A patch of protein that is both greasy and charged poses an awkward problem for an antibody. Nonpolar side chains gain from being covered, while charges and backbone groups pay for losing their water unless they find new partners. Our site mixes all of these across strands, loops and a helical stretch, and it belongs to an SseB protein N-terminal domain-containing protein from Microbacteriaceae.

Here is the target: MWSTSPSEPSEPSQPSGGTIVPPVLYLPVIDMPDDQGRMFAVRPLTNGRTGLLAYTALDRLAACCGEQQPWVMLPTPELGRVKQAQAFDVVAFDLPVPTSQRSGGRIA

And here is the antibody Fv we start from: VH: QVQLVQSGAEVKKPGSSVKVSCKASGGTFTNYDIHWVRQAPGQGLEWIGRIDPEYGTTNYNQKFKGRATITADKSTSTAYMELSSLRSEDTAVYYCARGGPFGLGPIQYWGQGTLVTVSS VL: QIQLTQSPSSLSASVGDRVTITCSASSSLSSLYWYQQKPGKAPKAWIYYTSKLASGVPSRFSGSGSGTDYTLTISSLQPEDFATYYCQQGNGYPWTFGGGTKVEIK

Every structure and binding effect we discuss is predicted by computer, and none is measured at the bench. Antibody residues carry the label VH or VL and are numbered sequentially along each chain. Each mutant is built on the best design so far, which we call the baseline, and is compared with it.

## Mutant 1: VL S30Y

We begin in CDR-L1 with VL S30Y, and predicted affinity is lower. The serine lies against target P70 and W71 and hydrogen bonds to the W71 backbone. With tyrosine, the complex cannot be modelled reliably, so we can only infer that the large ring fails to reproduce that close polar contact. We keep the serine.

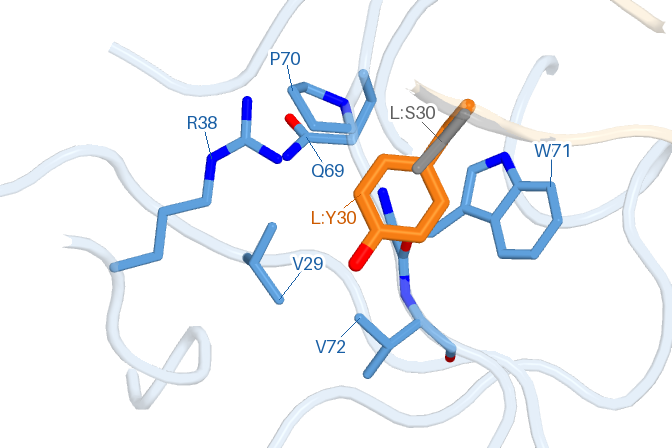
VL S30Y is overlaid on the earlier pose near target P70 and W71, with the old side chain gray, the new one orange and target residues blue. Throughout, dashed lines are the polar contacts of just the one model drawn; the text goes by what most predictions agree on, which may be fewer bonds.

## Mutant 2: VH R50D

Reversing a charge in CDR-H2 with VH R50D is predicted to stabilize the complex greatly. The arginine sits close to target R81, positive beside positive. The aspartate makes no lasting contact with the target, so the gain probably comes from relieving that repulsion. Elsewhere, VH L104 picks up contact with target V29. This mutant becomes the baseline.

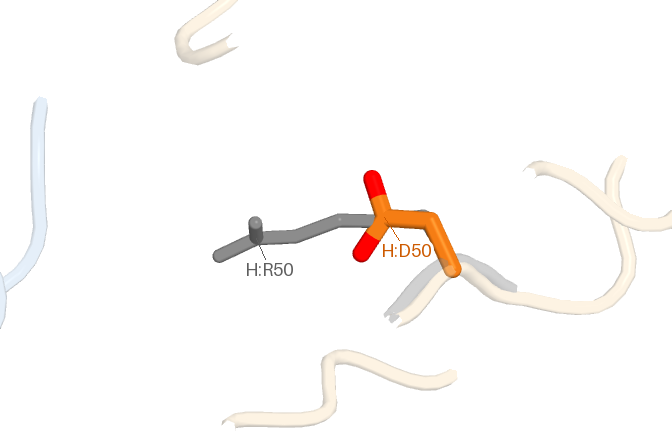
VH R50D is shown with the old binder laid onto the new pose and no target residue near enough to draw.

## Mutant 3: VL S31P

With VL S31P, in CDR-L1, the modelled interface deteriorates sharply. The serine hydrogen bonds to target R38, whereas the proline mutant has no dependable placement. Proline lacks the hydroxyl and also restricts the backbone, and either could account for the loss. The baseline stands.

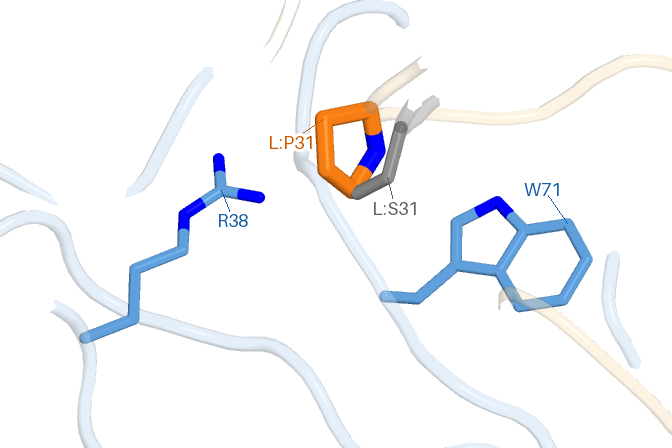
VL S31P appears beside target R38 and W71.

## Mutant 4: VH G103K

The CDR-H3 change VH G103K gives a far poorer predicted binder. The glycine only grazes target V72, and where the lysine mutant sits is uncertain, so the contacts explain little. Perhaps the loop needs glycine's flexibility, or a positive charge is unwelcome near target R81. Glycine stays.

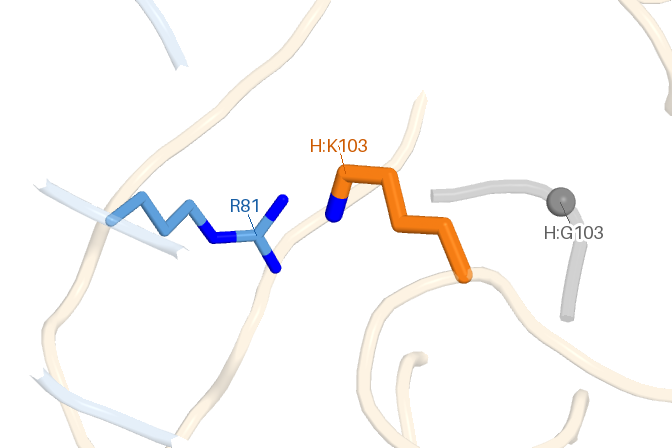
VH G103K is drawn with target R81.

## Mutant 5: VL S30M

Back in CDR-L1, VL S30M is predicted to impair binding severely. We give up the serine that bonds to the backbone of target W71, and no trustworthy arrangement emerges in return. Methionine is flexible where the tyrosine ring is rigid, which suggests that flexibility cannot substitute for a short side chain with a hydroxyl. We discard it.

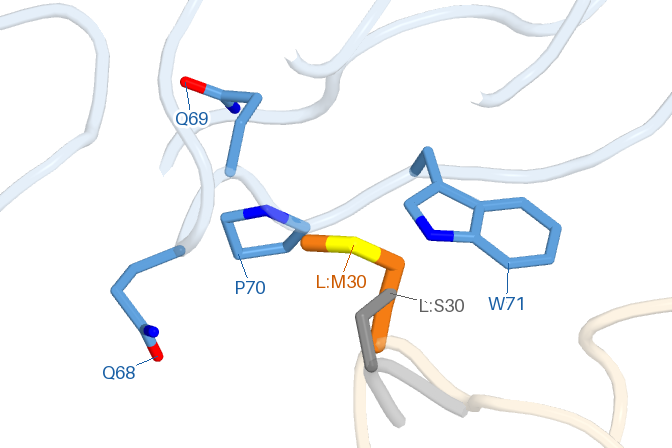
VL S30M is superimposed on the earlier pose by target Q68, Q69, P70 and W71.

## Mutant 6: VH T57E

Predicted affinity is much lower with VH T57E, in CDR-H2. The threonine lightly brushes target E78 and R81. You might expect a glutamate to pair with that arginine, but it could also be repelled by target E78. The mutant's geometry is too uncertain to tell us, and we retain threonine.

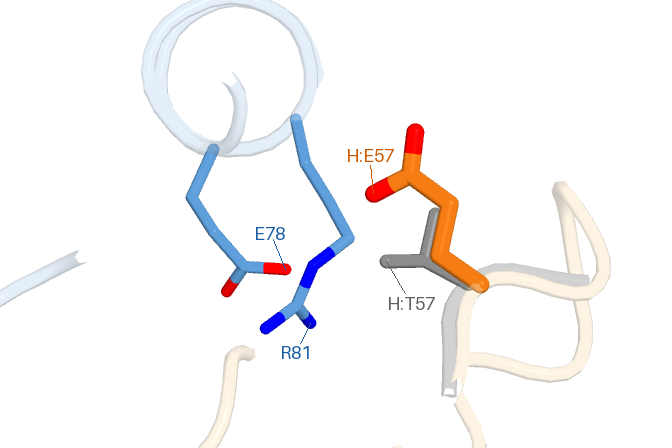
VH T57E is laid onto the earlier pose next to target E78 and R81.

## Mutant 7: VH P101L

With VH P101L, in CDR-H3, the modelled interface improves. Proline makes glancing contact with target R81, and leucine keeps that while just reaching target A85. A little more nonpolar cover on the helix may help, as may a freer loop backbone, though such light contacts do not settle the cause. We carry VH P101L forward alongside VH R50D.

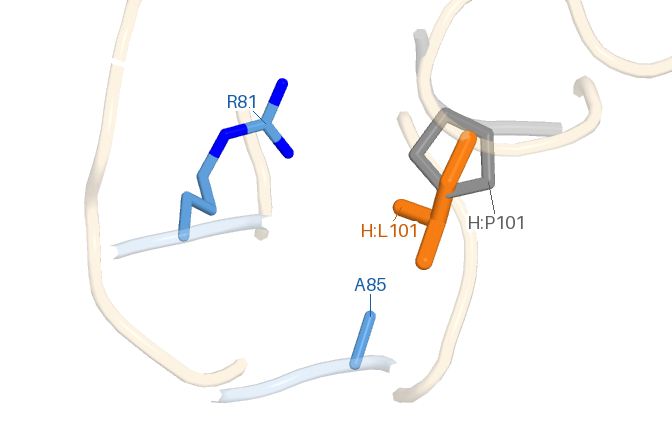
VH P101L is seen with target R81 and A85.

## Mutant 8: VL S31P

On this updated baseline, VL S31P is predicted to destabilize the complex strongly. Once again the serine's hydrogen bond to target R38 is given up, and the mutant cannot be placed with confidence. The new leucine in CDR-H3 apparently does not make up for the disturbance in CDR-L1, so serine remains.

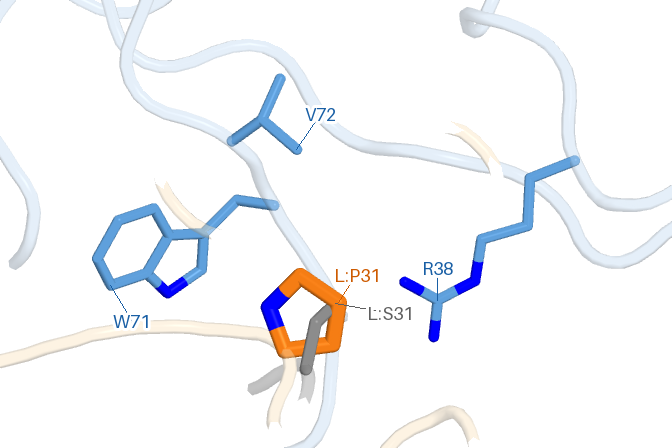
VL S31P is shown among target R38, W71 and V72.

## Mutant 9: VL Y49A

Trimming a CDR-L2 ring with VL Y49A makes a poorer predicted binder. Tyrosine rests against target R38, which alanine scarcely reaches. VL Y33 gains a hydrogen bond to that arginine, but VL K52 loses its salt bridge to target D35. Aromatic rings are good partners for arginine's flat charged group, and the new bond seems not to repay the losses. We keep tyrosine.

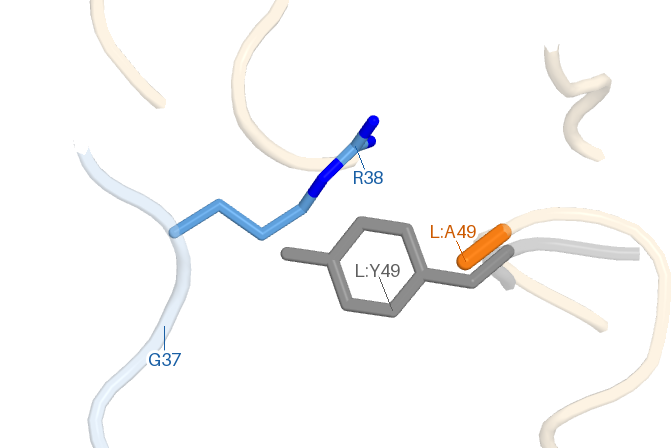
VL Y49A appears with target G37 and R38.

## Mutant 10: VL N91W

In CDR-L3, VL N91W leaves predicted affinity far lower. The asparagine nestles against target W71 and hydrogen bonds to its backbone, while its own main chain bonds to that of target M73. The tryptophan mutant yields no reliable structure. Its bulk plausibly prevents the close approach that backbone pairing requires, and we set it aside.

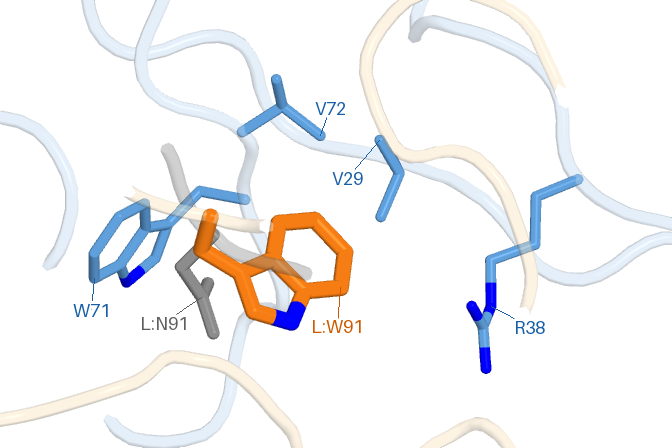
VL N91W is drawn amid target V29, R38, W71 and V72.

## Mutant 11: VH Y55D

The modelled interface deteriorates badly with VH Y55D, in CDR-H2. Tyrosine leans on target Q84 in the helix, and we cannot say with confidence what aspartate does. A short acid presumably cannot replace the ring's broad surface, even with the positive target R81 in the neighborhood. The baseline is unchanged.

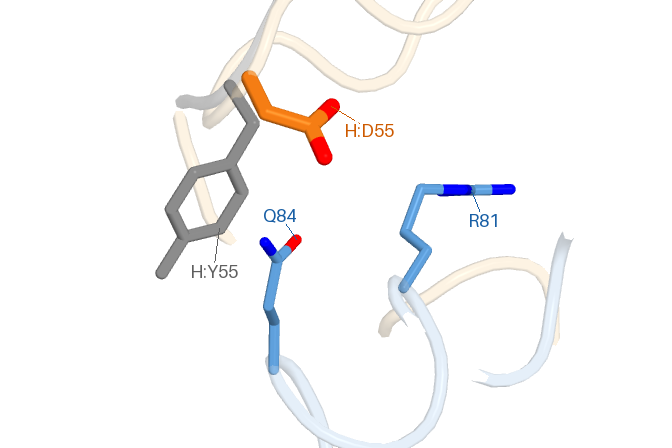
VH Y55D is overlaid on the earlier pose beside target R81 and Q84.

## Mutant 12: VL S30D

Putting an acid into CDR-L1 with VL S30D is predicted to impair binding greatly. Serine's fit against target P70 and W71 gives way to an ill-defined complex. Being small and polar thus seems insufficient here. Aspartate cannot donate a hydrogen bond as a hydroxyl does, and its charge may be costly to bury. We stay with serine.

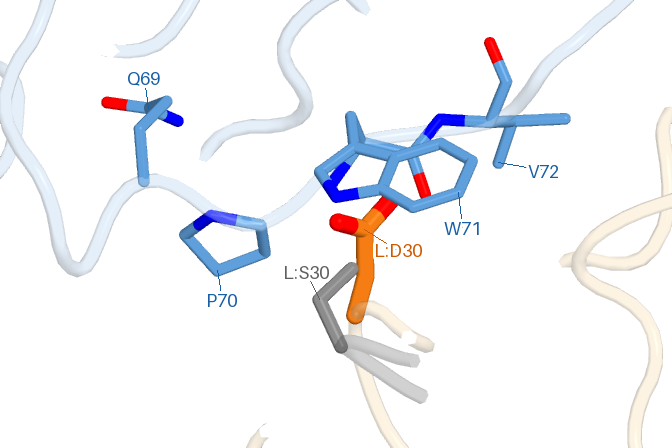
VL S30D is placed on the earlier pose near target Q69, P70, W71 and V72.

## Mutant 13: VL Y93G

Removing a CDR-L3 side chain with VL Y93G gives a much poorer predicted binder. In the baseline, this tyrosine presses against target L74 and hydrogen bonds to target R81, whereas glycine holds no persistent contact. Those losses probably explain the result, and a floppier loop may add to the cost. Tyrosine stays.

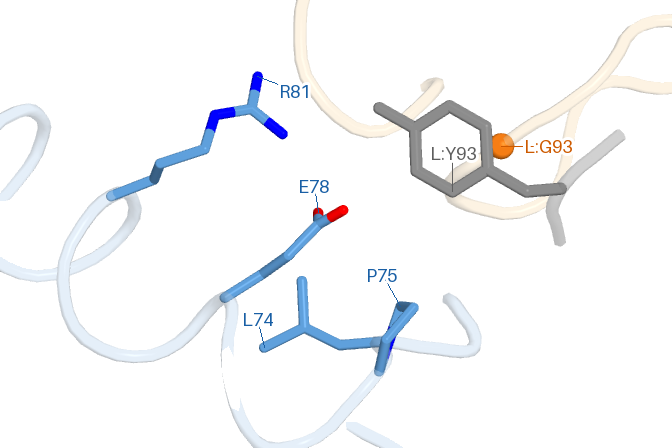
VL Y93G is shown with target L74, P75, E78 and R81.

## Mutant 14: VL G90W

In the same loop, VL G90W is predicted to destabilize the complex severely. Glycine makes only faint contact with target V72, and the tryptophan mutant finds no convincing position. Faint contact need not mean spare room, and the ring may crowd the interface or disturb neighboring VL N91. We keep glycine.

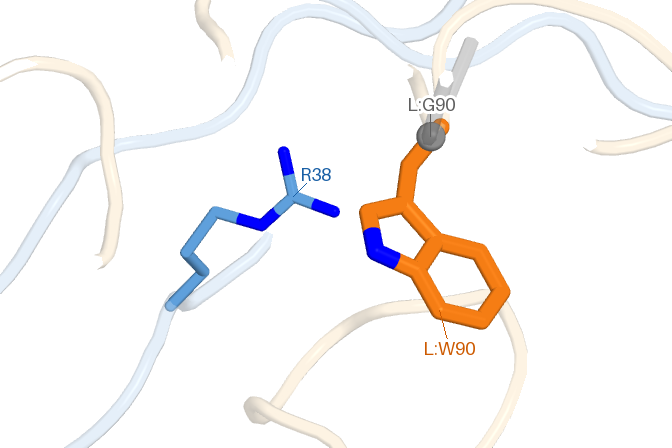
VL G90W appears next to target R38.

## Mutant 15: VH F102K

With the CDR-H3 change VH F102K, predicted affinity is far lower. Phenylalanine settles among target F40, L74, R81 and V82, a largely hydrophobic patch between strands and helix. The lysine mutant has no reliable model, but we can infer a mismatch in bringing a positive charge to greasy side chains and an arginine. The baseline holds.

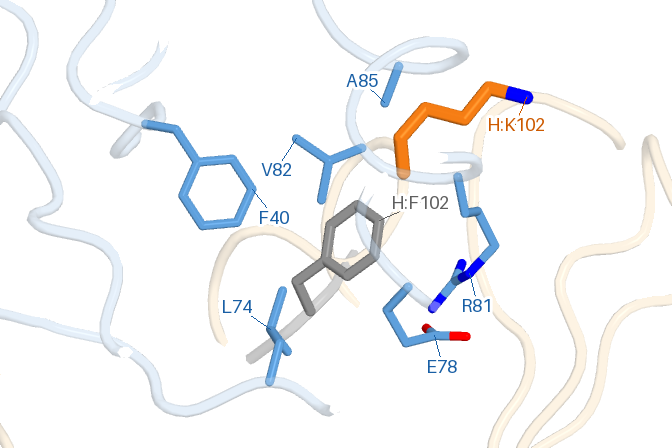
VH F102K is superimposed on the earlier pose among target residues including F40, L74, R81 and V82.

## Mutant 16: VL S30F

The CDR-L1 change VL S30F makes the modelled interface deteriorate greatly. Phenylalanine spreads over target Q68, Q69, P70 and W71, and its backbone hydrogen bonds to target R38, but serine's bond to the target W71 backbone is gone. Taken with tyrosine, methionine and aspartate, this suggests that a compact, well-placed hydroxyl matters more here than wider contact. Serine stays.

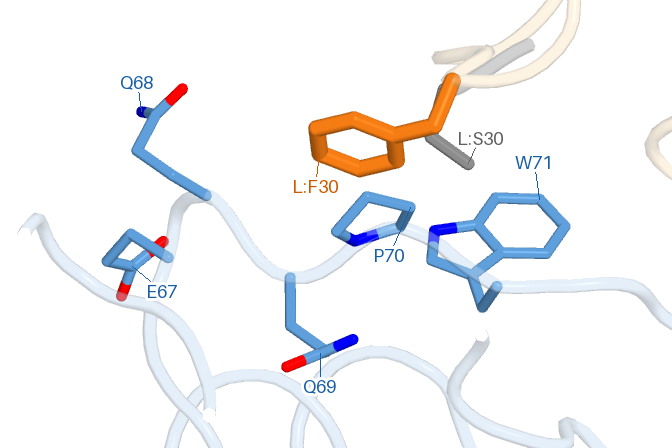
VL S30F is drawn alongside target E67 through W71.

## Mutant 17: VL G92M

In CDR-L3, VL G92M is predicted to improve binding. Glycine hardly meets target M73, whereas methionine lies against both target W71 and M73. Its pliable, nonpolar side chain probably covers hydrophobic surface that glycine leaves open. This change joins the baseline.

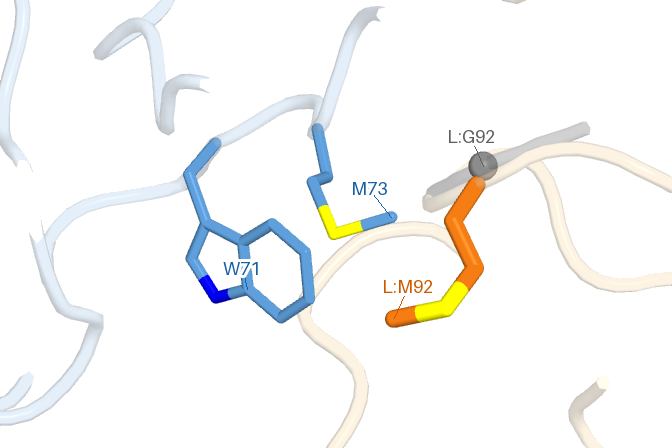
VL G92M is seen with target W71 and M73.

## What the target asks of a binder

The best design overall combines VH R50D, VH P101L and VL G92M. It is a far better predicted binder than our starting Fv, and its interface is modelled with confidence.

Here is its sequence: VH: QVQLVQSGAEVKKPGSSVKVSCKASGGTFTNYDIHWVRQAPGQGLEWIGDIDPEYGTTNYNQKFKGRATITADKSTSTAYMELSSLRSEDTAVYYCARGGLFGLGPIQYWGQGTLVTVSS VL: QIQLTQSPSSLSASVGDRVTITCSASSSLSSLYWYQQKPGKAPKAWIYYTSKLASGVPSRFSGSGSGTDYTLTISSLQPEDFATYYCQQGNMYPWTFGGGTKVEIK

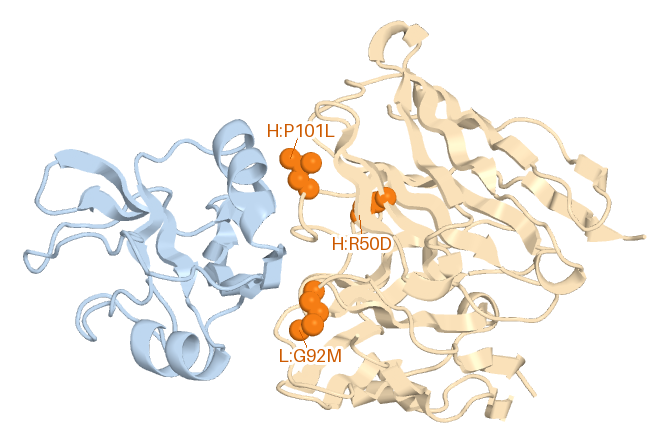
The whole final complex shows the target in pale blue and the binder in pale orange, with side chains that differ from the start as orange spheres.

Around target R81, the predictions favor well-placed acids and no competing positive charge. VH D33 and VH D52 form salt bridges with it in the final model, and VH T57 rests against it, while VH D50 seems to help by replacing an arginine. That preference does not extend to acids at VH 57 or at VH 55, where tyrosine both contacts and hydrogen bonds to target Q84.

On the hydrophobic surface, they favor aromatic and other nonpolar side chains. VH F102 sits among target F40, L74, R81 and V82, and VH L104 covers target V29, R38 and F40. VL M92 lies on target W71 and M73, and VL Y93 now rests on target P75. Leucine is also preferred to proline at VH 101, beside the helix.

Along the exposed backbone of target W71 and M73, they favor the compact hydrogen bonding partners VL S30 and VL N91. Target R38 is served by the hydroxyl of VL S31 and the ring of VL Y49, and target D35 by the positive charge of VL K52.

The predictions argue against bulk at VL 30, VL 90 and VL 91, aspartate at VL 30, proline at VL 31, lysine at VH 102 or VH 103, and stripping away the contacting tyrosines. Overall, they favor keeping the close hydrogen bonds, removing repulsion between like charges, and adding nonpolar surface where the target offers some to meet it.